Side-chain replacements in a nanobody directed at an AraC-type DNA-binding protein

The target is an AraC-type DNA-binding protein from Pedobacter africanus, or possibly one domain of it, with the sequence: MENYIPPDWKMMNRLQELIEGNFREKHDLQFYCGALGITIRRLNKVTRFYFKKTLYELLQDRIHKEAVFLLSETTMTAKEICYELGVCDPAHFTRSFTLMEGVTPSEFRNVRRKLINNAVST

The starting binder is a nanobody of 117 residues: QVQLQESGGGLVQAGGSLRLSCAASGSISDLDTLGWYRQAPGKQRELVAVIEGSTTAYADSVKGRFTISRDNAKNTVYLQMDSLRPEDTAVYYCNAKRFDLGYYRYWGQGTQVTVSS

Backbone model:
């Protein structure tokens, strides 16, 4: 059995489903580890192999993807988005978003709304 | 893993034109968003232009003067800059994004554009 180790891609599909269904409310990494029946150390080994990221990073990325969506598709303030996603205070959200996107949430929204409007018009 | 390399920057007189290129080491057809950013000394970085599929958008400060485009066969993103002004002087960065389970962002190293009067 040591010469054959089955792929962990079924576990990664299950992880993806867990993140998608829970990212707004379940920020504790032990929730995901418990649901998969695996330690965080072993889970991070698998996620780094498949995604080059830890569980924490994948969860934060999904939360960030939702922040991008809400900035693009709604008029929600940074404060409202922060609380919708169960994340830290609005000032921390703004700093983290700016580090990830290279521009402030305000600037990001301004250009993204133009992109969305142009897709509908054309 | 995508690597981005900008080229085409330099010194140009006001009213002139410059074309920036951003060559990617992998297929850009797999990338969700491609864009150009710029940062002048002492200023915040700003998003200049973005393309998703065939749809484009621009910052108000460059609309009508700049055009973003892509050539998927050459894995290259372009920024055509016309009617250049001294306030367009900045380092210009190519950026690409892919949303999957993870969020993958790729930045070029930047190319200097200097517009003299």

Residues are numbered sequentially along each chain, not by an antibody convention. The site is largely helical. The binder's CDR3 loop meets target residues Q16, F51, K53, L58, D61, H64, K65, M100 and E101, while CDR2 lies against the helix bearing R112, K114, L115, N118 and A119. The framework covers target G102, V103 and V111.

All structures and changes in binding described here come from computation, not measurement. Each mutant is made from the best design so far, called the reference, and compared with it. Replaced positions always belong to the binder.

(1) The first mutant combines E to R at position 52 with F to Y at position 99. E52 forms a salt bridge with target R112 and rests on L115, while F99 touches target K65. Given these replacements, the binder will likely bind the target far worse. No reliable placement emerges, so the new contacts are unknown. Repulsion between the new arginine and target R112 is a plausible cause, although the tyrosine may contribute.

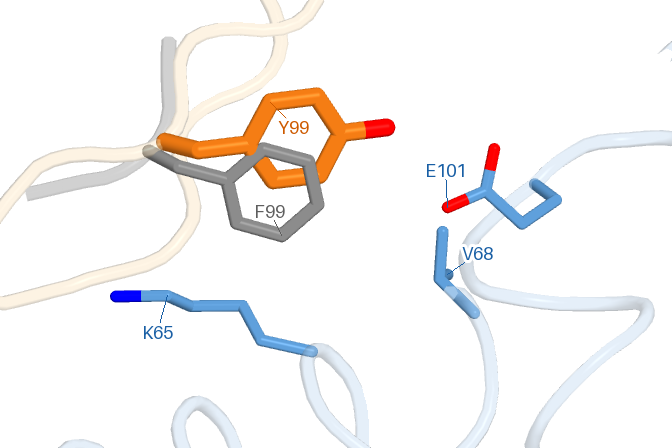
F to Y at position 99 is shown near target K65, V68 and E101, with the old side chain gray, the new one orange and target residues blue. Each close-up shows one of several predicted models, with close polar atoms joined by dashes; the text counts only contacts that most of the models share.

(2) E to D at position 52 accompanies Y to W at position 103. E52 pairs with target R112. Y103 lies against target D61, H64, M100 and E101, hydrogen bonds to E101, and makes backbone hydrogen bonds with K53 and D61. The complex is predicted to form far less readily, and its geometry is uncertain. Aspartate may be too short for the salt bridge, tryptophan too large for its space, or both.

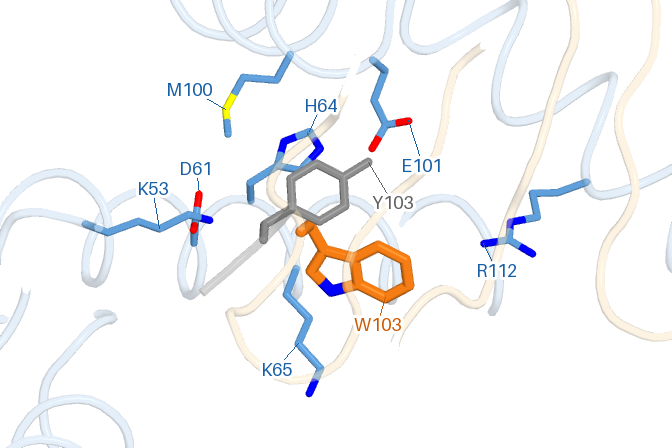
Y to W at position 103 is shown among target K53, D61, H64, K65, M100 and E101.

(3) The replacements are T to V at position 55, which touches target L115, N118 and A119, and A to G at position 57, which touches K114 and L115. In the model, this mutant engages the target about as strongly as the reference, which is retained. Valine keeps the threonine's contacts, while glycine only grazes the helix. Neither the threonine hydroxyl nor the alanine methyl appears essential.

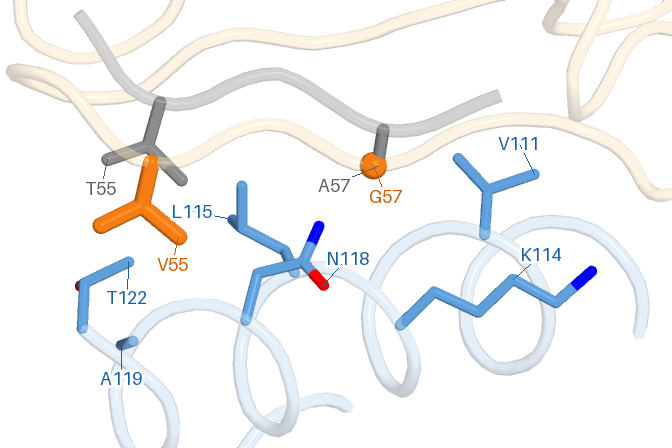
T to V at position 55 and A to G at position 57 are shown beside target V111, K114, L115, N118 and A119.

(4) A to Y at position 57 is paired with Y to F at position 103. A57 sits against target K114 and L115, and Y103 hydrogen bonds to target E101. This mutant is predicted to bind far less tightly than the reference. It cannot be placed with confidence; crowding at position 57 and loss of the hydroxyl at 103 are both possible causes.

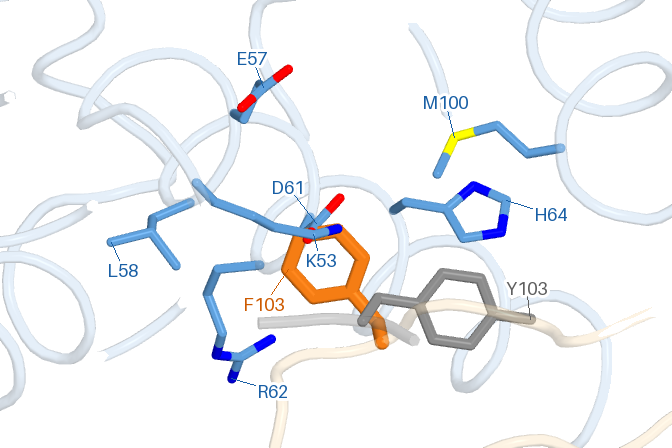
Y to F at position 103 is laid onto the earlier design's pose, near target K53, D61, H64 and M100.

(5) This mutant has G to Q at position 102 and Y to R at position 103. G102 brushes target L58 and D61, and Y103 reaches from target D61 to E101. Binding is expected to be weaker than the reference's. R103 keeps only a contact with target D61, Q102 adds little, and binder L101 leaves target Q16 and F51. Losing the ring probably unsettles the loop, despite a new salt bridge between binder R105 and target E101.

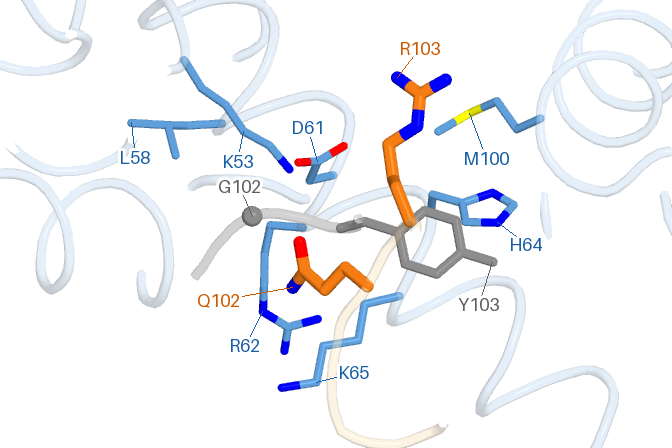
G to Q at position 102 and Y to R at position 103 are shown with target K53, L58, D61, H64 and M100.

(6) L to F at position 101 comes with R to L at position 105. L101 touches target Q16, F51 and L58, while R105 lies on target M100 and hydrogen bonds to its backbone. Compared with the reference, the pair produces tighter predicted binding, and this mutant becomes the reference. F101 additionally reaches target L15 and I19 and makes a backbone hydrogen bond with K65; L105 rests on target M100 and E101. The ring plausibly fills a largely hydrophobic pocket more completely, though either replacement could account for the gain.

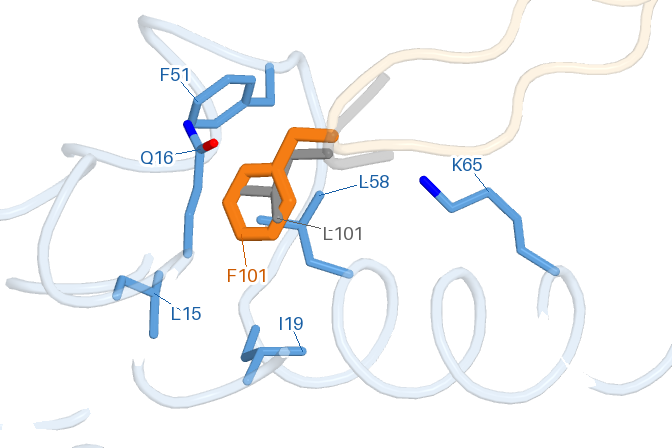
L to F at position 101 is shown among target L15, Q16, I19, F51, L58 and K65.

(7) T to V at position 55 is combined with Y to F at position 103. T55 touches target L115, N118 and A119, and Y103 bonds to target E101. With these replacements, the binder will likely bind far worse. V55 preserves its contacts. F103 keeps the backbone bonds but loses the hydrogen bond to target E101 and its packing against K65 and E101. Because V55 is tolerated in mutant 3, the missing tyrosine hydroxyl is the likelier cause.

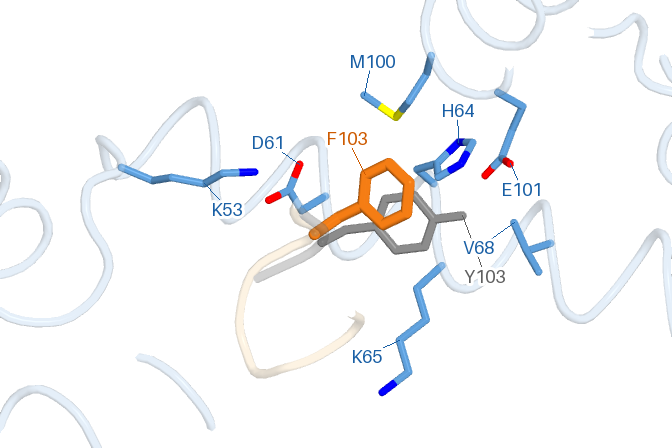
Y to F at position 103 is shown with target K53, D61, H64, K65, M100 and E101.

(8) The replacements are T to D at position 55 and Y to R at position 104. T55 lies on target L115, N118 and A119; Y104 lies along target K53 and hydrogen bonds to the backbone of F51. The complex is expected to form much less readily. D55 retains only target A119, and R104 keeps the bond to F51 but not the packing on K53. Charge may suit neither place, since one adjoins a leucine and the other would set arginine beside lysine.

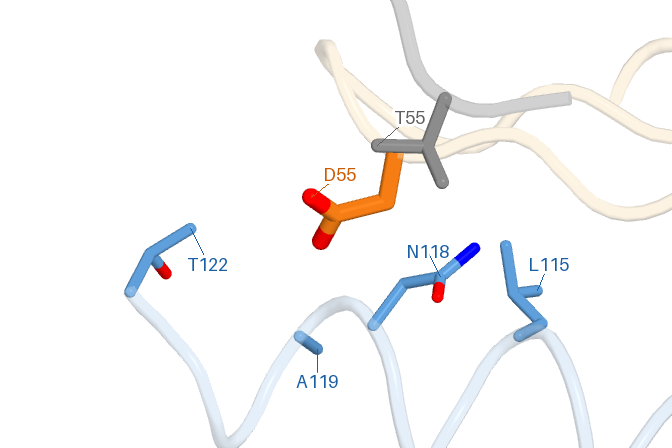
T to D at position 55 is shown beside target L115, N118, A119 and T122.

(9) A to G at position 57 accompanies D to G at position 100. A57 touches target K114 and L115, and D100 makes a backbone hydrogen bond with target K65. The modelled mutant engages the target about as strongly as the reference and is not carried forward. G100 keeps its bond, which suggests that the side chain is dispensable. G57 makes only light contact, and binder Y58 loses its bond to target K114, while binder Y37 gains one to the backbone of target E101.

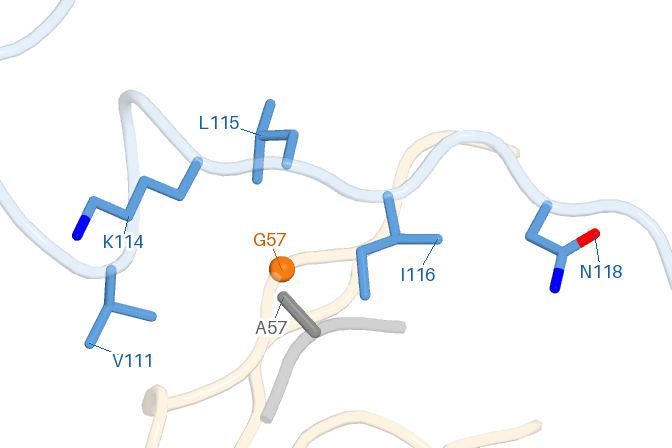
A to G at position 57 is shown near target V111, K114 and L115.

(10) This mutant has T to S at position 56 and Y to T at position 104. T56 makes a backbone hydrogen bond with target N118, and Y104 contacts target F51 and K53. It is predicted to bind less tightly than the reference. S56 keeps its bond, whereas T104 trades the tyrosine's contacts for a hydrogen bond to target K53. Threonine is probably too short to cover the lysine and reach F51.

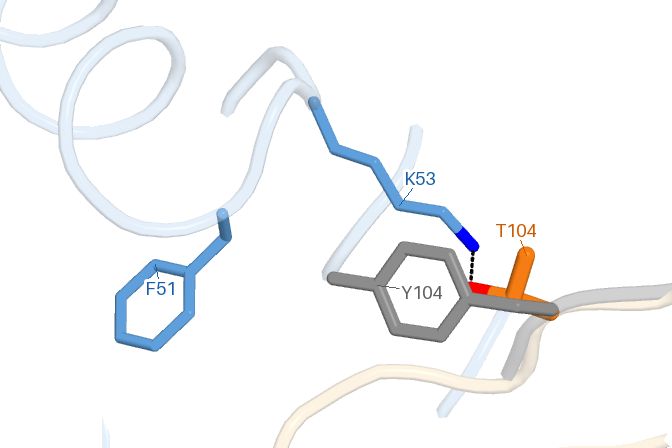
Y to T at position 104 is shown with target F51 and K53.

(11) Y to F at position 104 is paired with L to G at position 105. Y104 contacts target F51 and K53, and L105 covers target M100 and E101. Binding is expected to be far weaker than the reference's. F104 stays on K53 but cannot hydrogen bond to F51, and G105 makes no lasting contact. Either loss may matter, and glycine may also loosen the loop.

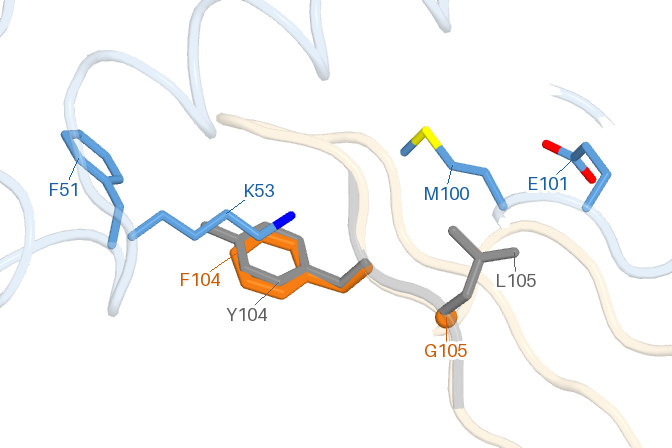
Y to F at position 104 and L to G at position 105 are shown with target F51, K53, M100 and E101.

(12) E to L at position 52 comes with G to N at position 102. E52 pairs with target R112, and G102 lightly meets target L58, D61 and K65. Relative to the reference, these replacements produce much looser predicted binding. No dependable structure results. Leucine cannot form the salt bridge, which may explain the loss, although the loop may also need glycine's flexibility.

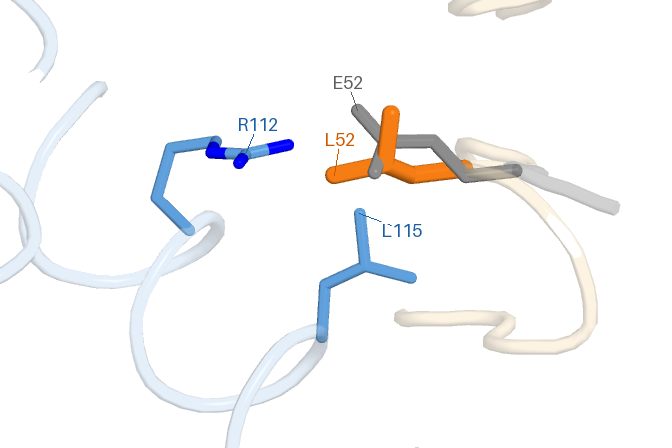
E to L at position 52 is laid onto the earlier design's pose, beside target R112 and L115.

(13) The replacements are T to N at position 56, which bonds to target N118, and Y to L at position 104, which contacts target F51 and K53. So altered, the binder will likely bind far worse. N56 keeps the backbone bond, but L104 loses F51 and scarcely reaches K53, and binder F101 slips from target L15. Loss of the tyrosine seems the likelier explanation.

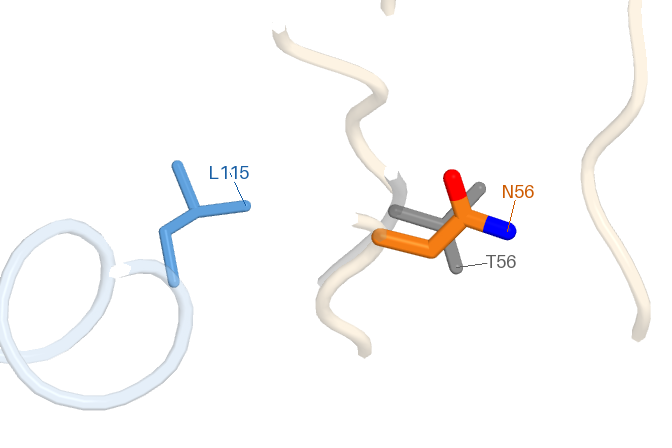
T to N at position 56 is shown near target L115.

(14) G to R at position 102 is combined with Y to R at position 103. G102 has only glancing contacts, whereas Y103 meets target K53, D61, H64, K65, M100 and E101. The complex is predicted to form far less readily. R102 reaches target F51 and R103 forms a salt bridge with target E101, but the tyrosine's other contacts vanish, and binder F101 leaves target L15 and I19. A charge pair apparently cannot make up for a well-seated loop.

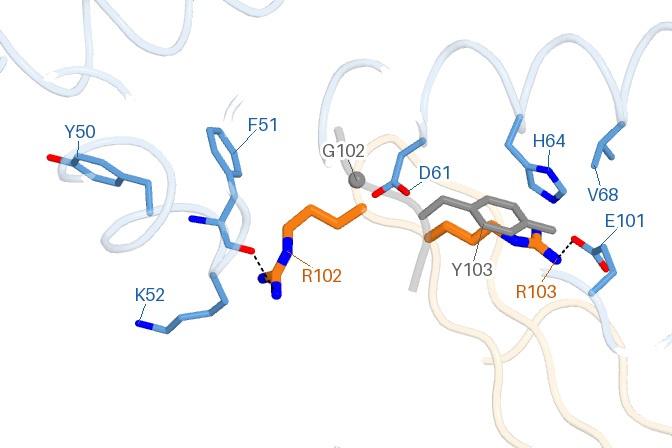
G to R at position 102 and Y to R at position 103 are shown with target F51, D61, H64, V68 and E101.

(15) This mutant has E to F at position 52 and Y to M at position 58. E52 contacts target R112 and L115, and Y58 makes a backbone hydrogen bond with target K114. In the model, it engages the target far less strongly than the reference. F52 still rests on L115 but lacks the salt bridge, and M58 only skims K114. As with the other replacements at position 52, this suggests a need for glutamate, though none is tested alone.

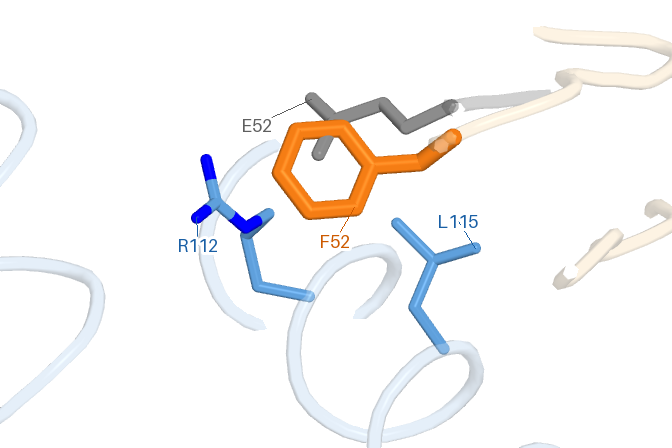
E to F at position 52 is shown beside target R112 and L115.

(16) I to L at position 28, in CDR1, accompanies L to I at position 105. I28 has no persistent target contact, and L105 touches target M100 and E101. This mutant is predicted to bind more tightly than the reference and takes its place. L28 likewise has no stable contact, and I105 touches only M100. The contacts do not explain the gain.

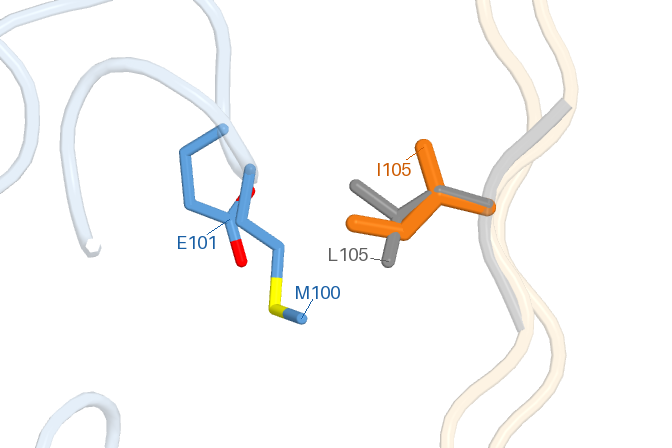
L to I at position 105 is shown with target M100 and E101.

(17) L to M at position 31, in CDR1, is paired with F to I at position 99. L31 makes no sustained contact, and in this reference F99 only brushes target K65. Binding is expected to be stronger than the reference's, and both replacements are kept. I99 settles against K65, while M31 still lacks a lasting contact. Isoleucine may fit the lysine's aliphatic stem better, but an indirect effect of methionine cannot be excluded.

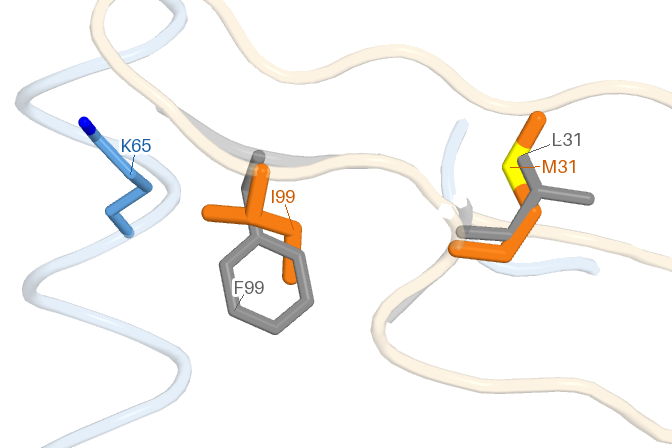
F to I at position 99 and L to M at position 31 are shown with target K65.

The best design overall is mutant 17, which carries L28, M31, I99, F101 and I105. Its interface is modelled with confidence, and it is predicted to bind far better than the starting nanobody. Its sequence is: QVQLQESGGGLVQAGGSLRLSCAASGSLSDMDTLGWYRQAPGKQRELVAVIEGSTTAYADSVKGRFTISRDNAKNTVYLQMDSLRPEDTAVYYCNAKRIDFGYYIYWGQGTQVTVSS

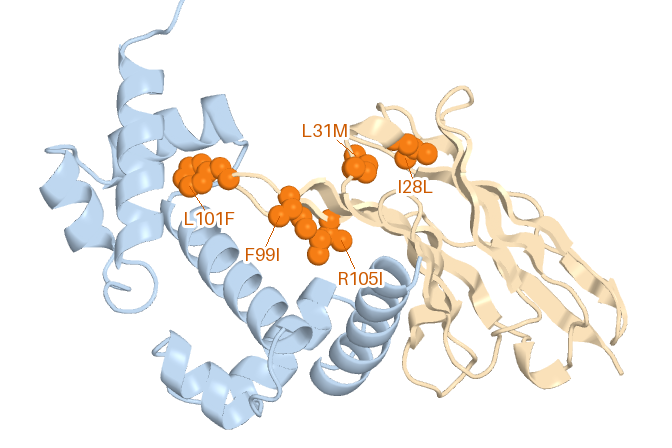
The final complex is shown with the target pale blue, the binder pale orange and the side chains that differ from the start as orange spheres.

Since replacements always come in pairs, the preferences of single positions are inferences. In CDR3, the predictions favor phenylalanine at 101, in the pocket formed by target L15, Q16, I19, F51 and L58. They favor tyrosine at both 103 and 104, where the rings pack and the hydroxyls can bond to target E101 and the F51 backbone, respectively. Isoleucine suits 99, against target K65, and 105, against target M100. In CDR2, they favor glutamate at 52, opposite target R112, and small uncharged residues at 55 and 57, beside target L115.

The predictions disfavor designs that reverse, remove or shorten the acidic side chain at 52, or that exchange the tyrosine at 103 or 104, even for phenylalanine. With less certainty, they also count against aspartate at 55, a large ring at 57, methionine at 58, glycine at 105 and loss of the glycine at 102.